Designing an antibody against an Actinosynnema anti-sigma factor antagonist

The target is an anti-sigma factor antagonist from Actinosynnema, or possibly one domain of it. Its sequence: MTTGAEDRTPPVDVETDSVDGVVVVKVDGEVDMAGHDLIAGAFGAAIARKSSGVVLDLRGVTFFGSMGVDTVIGAIKASERSGVALALATEQRVVLRALRMTDLEAKVAVFPTLFEAMASVAARR

The site centres on the target's helix from L114 to V121, with neighbouring loop residues including D20, R59, E91 and F111. All structures and binding effects here come from computation, and none is measured.

The binder is an antibody Fv, numbered sequentially along each chain. It starts as the running best: VH: EVQLVESGAEVKKPGASVKVSCKASGYTKKYQFITWVRQAPGQGLEWMGWILSNIGRANYAQRLQGRVTMTTDTSTSTAYMELRSLRSDDTAVYYCARLQPVSKSSPYGYIDPWGQGTLVTVSS VL: DIQMTQSPSSLSASVGDRVTITCRASQSIGNNLNWYQQKPGKAPKLLISAASTLQSGVPSRFSGSGSGTDFTLTISSLQPDDFATYYCQQSSLSTSTFGQGTKLEIK

The two are predicted to dock like this:
Amino acid sequence: MTTGAEDRTPPVDVETDSVDGVVVVKVDGEVDMAGHDLIAGAFGAAIARKSSGVVLDLRGVTFFGSMGVDTVIGAIKASERSGVALALATEQRVVLRALRMTDLEAKVAVFPTLFEAMASVAARR
Amino acid sequence: EVQLVESGAEVKKPGASVKVSCKASGYTKKYQFITWVRQAPGQGLEWMGWILSNIGRANYAQRLQGRVTMTTDTSTSTAYMELRSLRSDDTAVYYCARLQPVSKSSPYGYIDPWGQGTLVTVSS
Amino acid sequence: DIQMTQSPSSLSASVGDRVTITCRASQSIGNNLNWYQQKPGKAPKLLISAASTLQSGVPSRFSGSGSGTDFTLTISSLQPDDFATYYCQQSSLSTSTFGQGTKLEIK
Repeated sequence: MTTGAEDRTPPVDVETDSVDGVVVVKVDGEVDMAGHDLIAGAFGAAIARKSSGVVLDLRGVTFFGSMGVDTVIGAIKASERSGVALALATEQRVVLRALRMTDLEAKVAVFPTLFEAMASVAARR
Repeated sequence: EVQLVESGAEVKKPGASVKVSCKASGYTKKYQFITWVRQAPGQGLEWMGWILSNIGRANYAQRLQGRVTMTTDTSTSTAYMELRSLRSDDTAVYYCARLQPVSKSSPYGYIDPWGQGTLVTVSS
Repeated sequence: DIQMTQSPSSLSASVGDRVTITCRASQSIGNNLNWYQQKPGKAPKLLISAASTLQSGVPSRFSGSGSGTDFTLTISSLQPDDFATYYCQQSSLSTSTFGQGTKLEIK
């Protein structure tokens, strides 16, 4: 229960975890400017740790507009510059439609399940 | 329902290469993981690695690194496994199979379905 | 890499017996364990995923249990069709390891 706060602004929630050298950035809610910055920061941390790859887990995203698209574009560019692999996990129609409309489907692999996305970026041994 | 059909048995000499094909039929997704597993006569199952179709990213068992190459041809829904510098202890049945997620949220997978297997015999 | 050790390597049992096959991982793998059945001359068949989830079409006499490092496949009442070799498997993101197998012979 919050006192004195706006009742309608559920924050974007960004959680980061690492499994077998893959950084999973789980996003719930709306990707706004704060979410964009958190995701960019998580990618930077993944690069610094020399992670094999990053998965953006967007399965909990409820809204995906221009800021969401910009966030994915930024992640793609960071992936290209660093060589750290990137995949998305989502079945959310709002995300898939936005990626299609902006032609980002050709630039990043998108999987319906977390396992497939994680496996696609996992380190070779 | 996906079915996997492998190429026929082969007899090879030491030092040669073999390339086994694995054709998927039925509904297939844009990205599929094809796993290769081999079994020497009277022995257990040995994981060789997997390849992700369309993207072409592969992971190989460390023991086989440098001798194995996995590829796919998306236009024919066919995966390939090539093993080079063959030795007599490479004699085995070579299976292709799909790697699938346990569930949409699981970080784990399982292997199903399997191809019928391809016997490769390496003898002088 | 994670080593998977099955026990026993082979066993003989009678129709109707309860059969237990164990698999131990060299480190904790949570519930990341699958069981396969292989009959002579055939490809393996998935029986159980995620330690305990029975695959569609697999008889209910098969069950799996365990987590962490110790796992068990149980056949509650052995049938003649159960003559086979059984393999456990863990599958991490980038690698997979099978146990060495347990050959089950029907007396």

Is it true, as my colleague thinks, that the heavy F33W, N59F and S106R variant is predicted to bind more poorly than the running best? Yes, far more poorly. Heavy F33, in CDR-H1, lies against target E116, A119 and S120, while the other positions only graze the target. Each replacement is bulkier, so crowding is possible, but the variant cannot be placed reliably enough to tell.

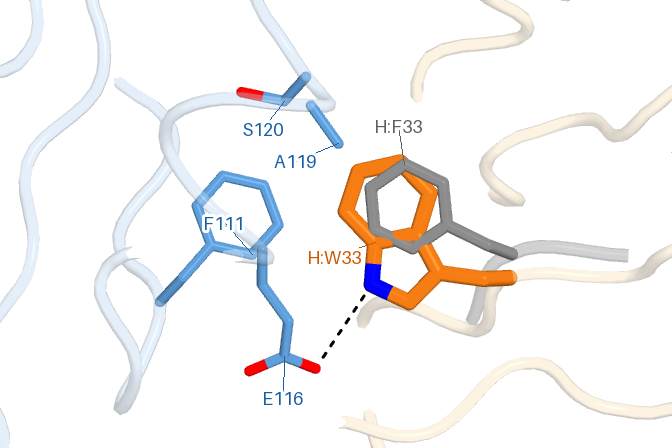
Heavy F33W near target F111, E116, A119 and S120, with the old side chain gray, the new orange and target residues blue. Here and below, any dashes link polar atoms that lie close in one sampled model; a bond that most other predictions lack is treated as absent in the text.

Is heavy Y31W, with light S92N and S94A, expected to increase affinity? No, a large decrease is expected. Heavy Y31 rests on target A109 and F111, and the CDR-L3 serines skim the site's edge. The variant's position is too uncertain to reveal which mutation matters.

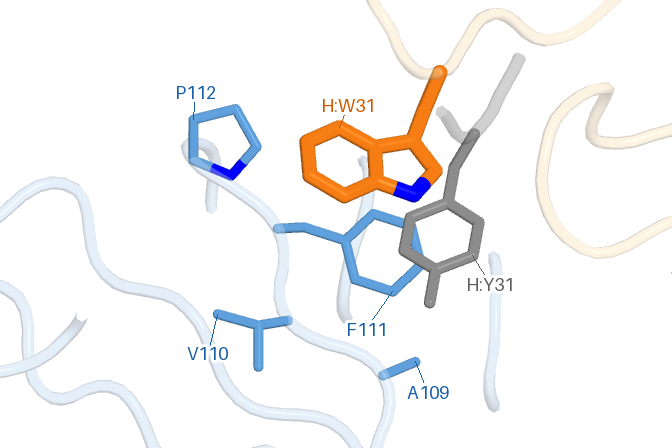
Heavy Y31W near target A109, V110, F111 and P112.

Do heavy F33K and Y108I sacrifice predicted binding strength? Yes, a great deal. Heavy Y108 only brushes target F115, whereas F33 covers part of the helix. Putting a charged lysine there may be costly, even with target E116 nearby, though no dependable complex emerges to support this.

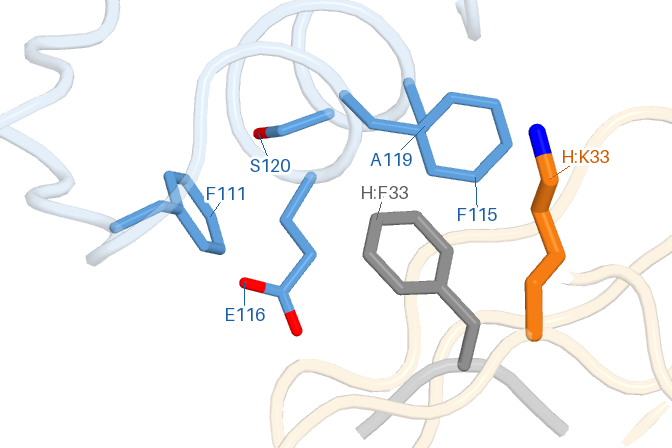
Heavy F33K near target F111, F115, E116, A119 and S120.

Could you say whether the binder is predicted to attach better after heavy A58T, S105G and G109A? Yes, it is, and this becomes the running best. In CDR-H3, the added methyl of A109 presses on target F115, which heavy F33 now reaches too. Heavy G105 gives up serine's hydrogen bond to target R59, T58 stays peripheral, and L52 loses contact with target F111 and S120. Covering F115 better plausibly helps, but no mutation is tested alone.

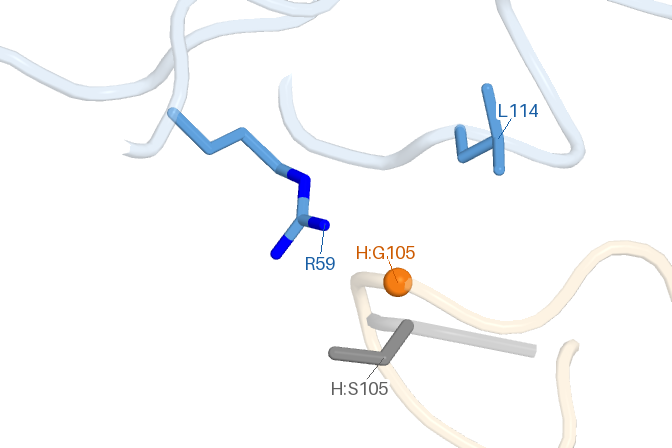
Heavy S105G near target R59 and L114.

Is my colleague right that heavy S106T with light S92W weakens predicted binding? Yes, severely. Heavy S106 sits lightly against target L114 and F115, and light S92 against D20. Larger residues may not fit these loops, but the modelled complex is too uncertain to show it.

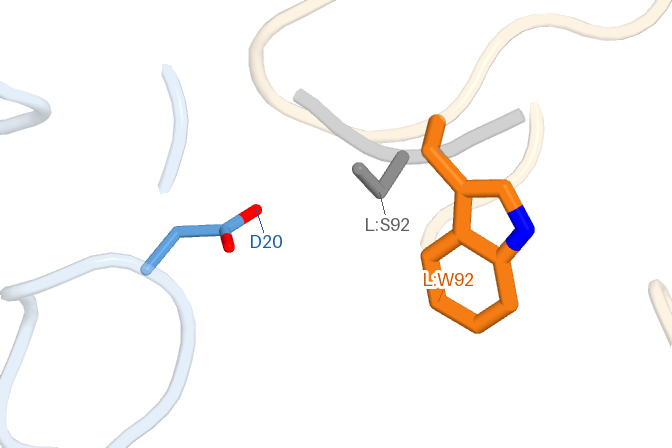
Light S92W near target D20.

Are heavy K29Y and G105S, with light L93I, expected to increase affinity? No, little change is expected, and the running best stays. Light I93 keeps leucine's contacts with target F115, M118 and A119 and its backbone hydrogen bond to D20, as suits a similar hydrophobic residue. Heavy position 29 makes no lasting contact either way, and the restored S105 does not recover its bond to target R59.

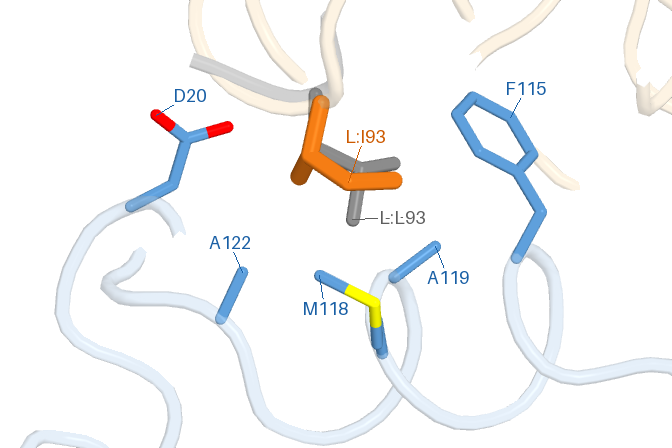
Light L93I near target D20, F115, M118, A119 and A122.

Do heavy Q32L and light T95S sacrifice predicted strength? No, it improves, and both are carried forward. Neither position touches the target steadily, before or after. Nearby, however, heavy K29 gains a salt bridge to target E116, and heavy Y31 now leans on and hydrogen-bonds to that glutamate. The effect is presumably indirect, perhaps through a resettling of CDR-H1.

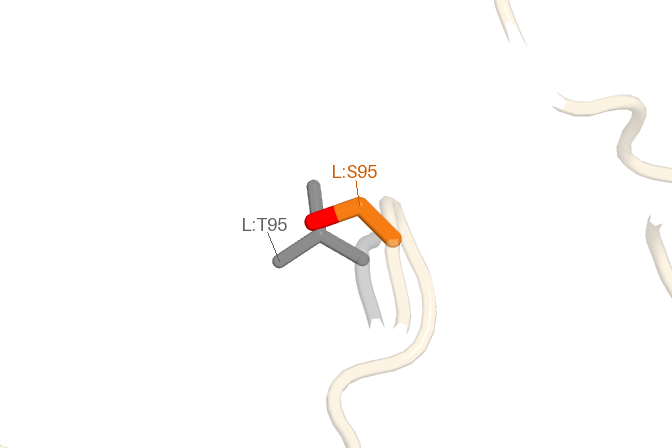
Light T95S, with no target residue close enough to draw.

Would you say the binder is predicted to attach better after heavy F33H and P101A with light S92P? No, less well, so these are dropped. Heavy H33 hydrogen-bonds to target E116 but no longer covers F115 and A119, and the smaller A101 also lets go of F115. Heavy K29 and Y31 lose E116, while light P92 remains marginal. New polar contacts apparently fail to repay the lost hydrophobic cover.

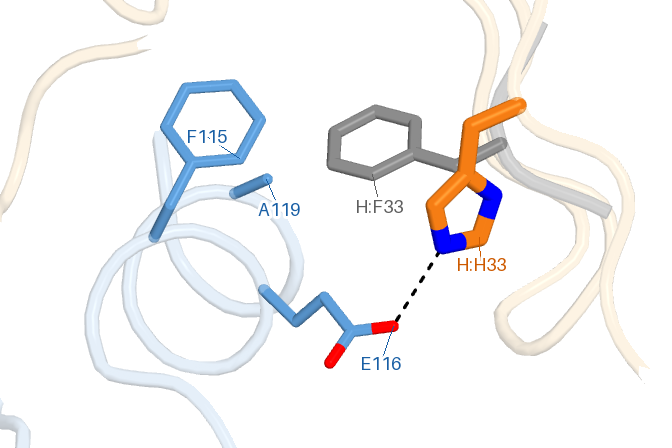
Heavy F33H near target F115, E116 and A119.

Is it true, as my colleague thinks, that heavy F33L and R57Y with light L93R give poorer predicted binding? Yes, your colleague is right. Heavy L33 reaches target F115 but not E116 or A119. In CDR-H2, Y57 loses arginine's hydrogen bonds to the backbone of target S120 and A122. Light R93 keeps leucine's contacts and adds others, including a hydrogen bond to target S52, so the heavy chain losses seem the likelier cause.

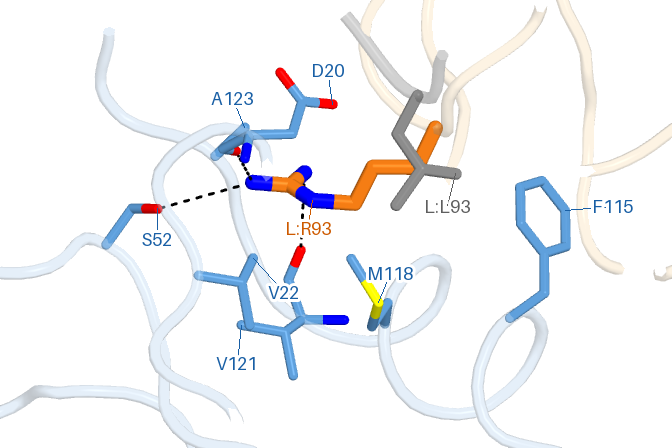
Light L93R near target D20, V22, S52, F115, M118, V121 and A123.

Should we expect heavy Y31R and Y108R, with light S94D, to increase affinity? No, predicted affinity is about the same, and the running best stands. Heavy R108 forms a salt bridge with target D20, but light D94 replaces serine's hydrogen bonds to D20 with a nearby like charge. Heavy R31 keeps target F111 and loses E116. Gains and losses may cancel.

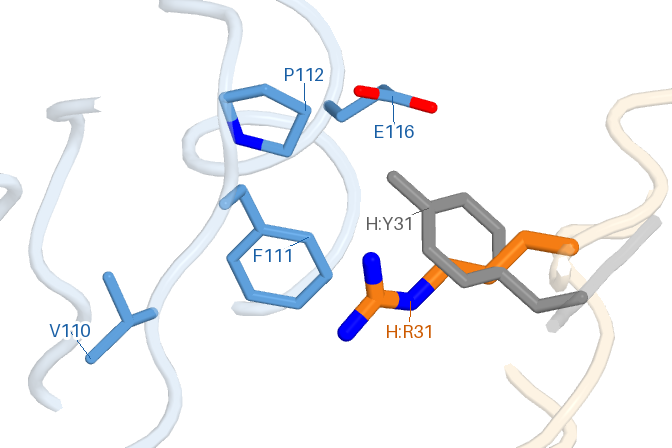
Heavy Y31R near target V110, F111, P112 and E116.

Do heavy F33Y, N54A and R57M sacrifice predicted strength? Yes, heavily. Heavy Y33 hydrogen-bonds to target E116 but leaves F115 and A119, and heavy K29 and Y31 lose E116, much as with histidine. Heavy M57 touches target A123 but lacks arginine's donors for backbone hydrogen bonds, and A54 loses only a faint contact. The changes at 33 and 57 may both contribute.

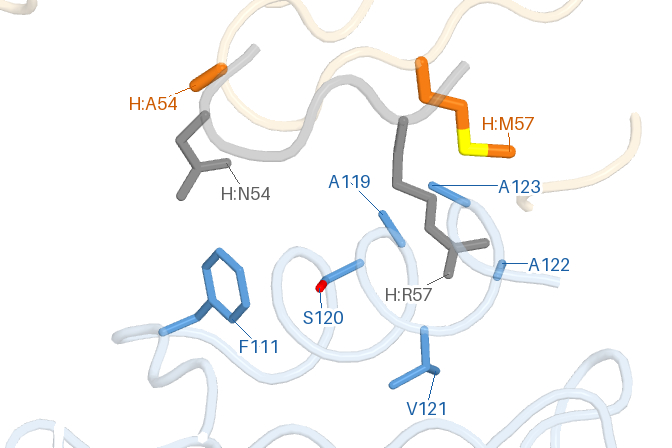
Heavy R57M and N54A near target F111 and A119 through A123.

Could you tell me whether predicted attachment improves after heavy S106H and Y108K with light S94T? No, it worsens. Heavy H106 loses the backbone hydrogen bond that serine makes with target F115, and K108 forms no salt bridge. Light T94 touches target D20 without serine's hydrogen bonds. The unchanged heavy K104 also loses its salt bridge to target E91, suggesting that CDR-H3 has shifted.

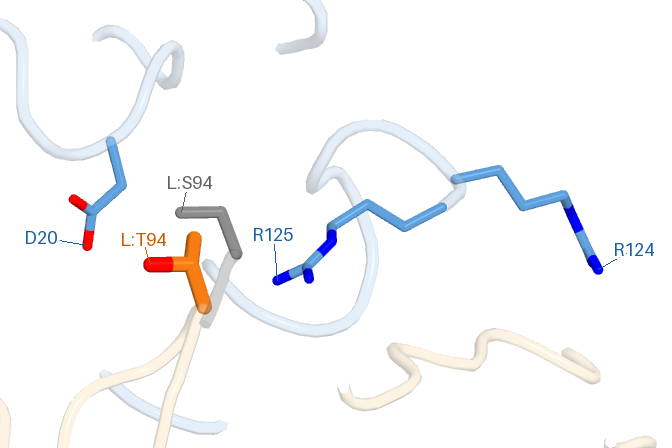
Light S94T near target D20, R124 and R125.

Is my colleague right that heavy P101R and K104R lower predicted affinity? Yes, greatly. Heavy P101 fits against target T113 and F115, while K104 pairs with E91 and bonds backbone to backbone with L114. Arginine preserves lysine's charge but changes its shape, and removing proline may loosen the loop. With no trustworthy placement of the variant, both explanations remain guesses.

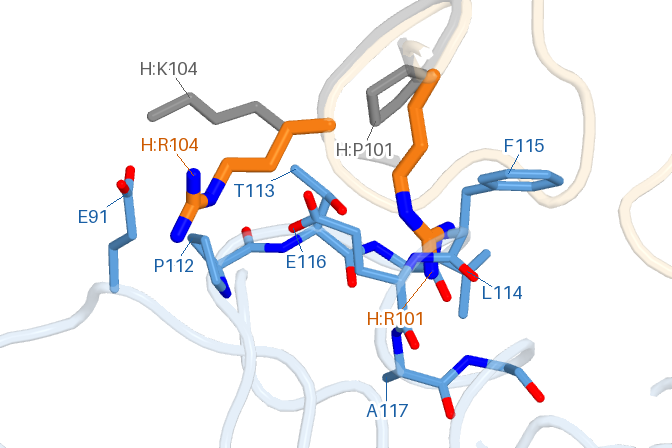
Heavy K104R and P101R, laid onto the earlier design's pose, near target E91 and P112 through M118.

Are heavy Y31L and L52W expected to increase affinity? No, it should stay about level, so neither is kept. Heavy L31 slips away from target F111 and E116, and K29 loses its salt bridge. Heavy W52 retains leucine's contacts with target F111, A119 and S120 and extends to E116, so its broad ring may compensate.

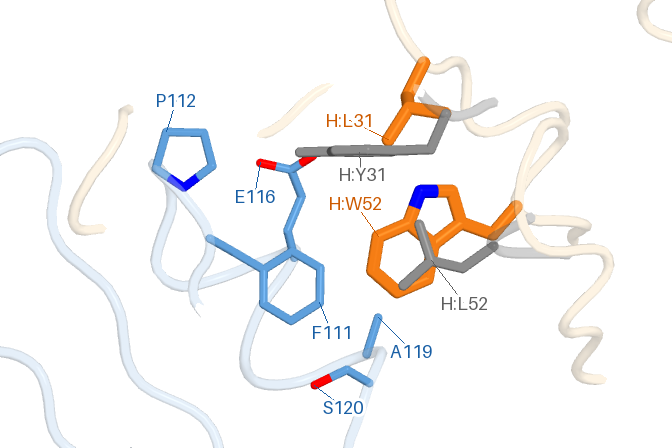
Heavy L52W and Y31L near target F111, P112, E116, A119 and S120.

The best design overall carries heavy Q32L, A58T, S105G and G109A with light T95S. It is predicted to bind far better than the start, with a confidently modelled interface. Its sequence: VH: EVQLVESGAEVKKPGASVKVSCKASGYTKKYLFITWVRQAPGQGLEWMGWILSNIGRTNYAQRLQGRVTMTTDTSTSTAYMELRSLRSDDTAVYYCARLQPVSKGSPYAYIDPWGQGTLVTVSS VL: DIQMTQSPSSLSASVGDRVTITCRASQSIGNNLNWYQQKPGKAPKLLISAASTLQSGVPSRFSGSGSGTDFTLTISSLQPDDFATYYCQQSSLSSSTFGQGTKLEIK

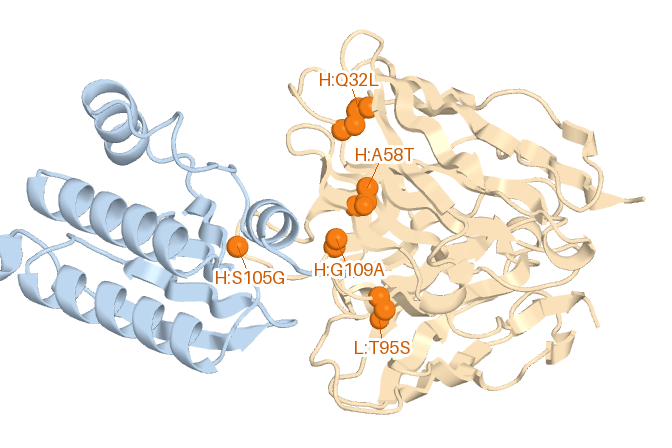
The final complex, target pale blue and binder pale orange, with side chains that differ from the start as orange spheres.

What does this target want from a binder? The predictions favor nonpolar cover for its helix, especially F115 and A119, supplied by heavy F33, L52, L99, P101 and A109 and by a leucine or isoleucine at light 93. Around that core they favor polar partners: heavy R57 for the target backbone at S120 and A122, heavy K104 for target E91, and light S94 for target D20. Heavy K29 and Y31 suit target E116, although some variants lose those contacts without an overall predicted cost.

The predictions argue against replacing heavy F33 or R57, enlarging heavy S106 or replacing light S92, and against trading hydrophobic cover for a hydrogen bond to target E116. Every variant that does so fares worse, but each carries other mutations too, so these cautions remain inferences.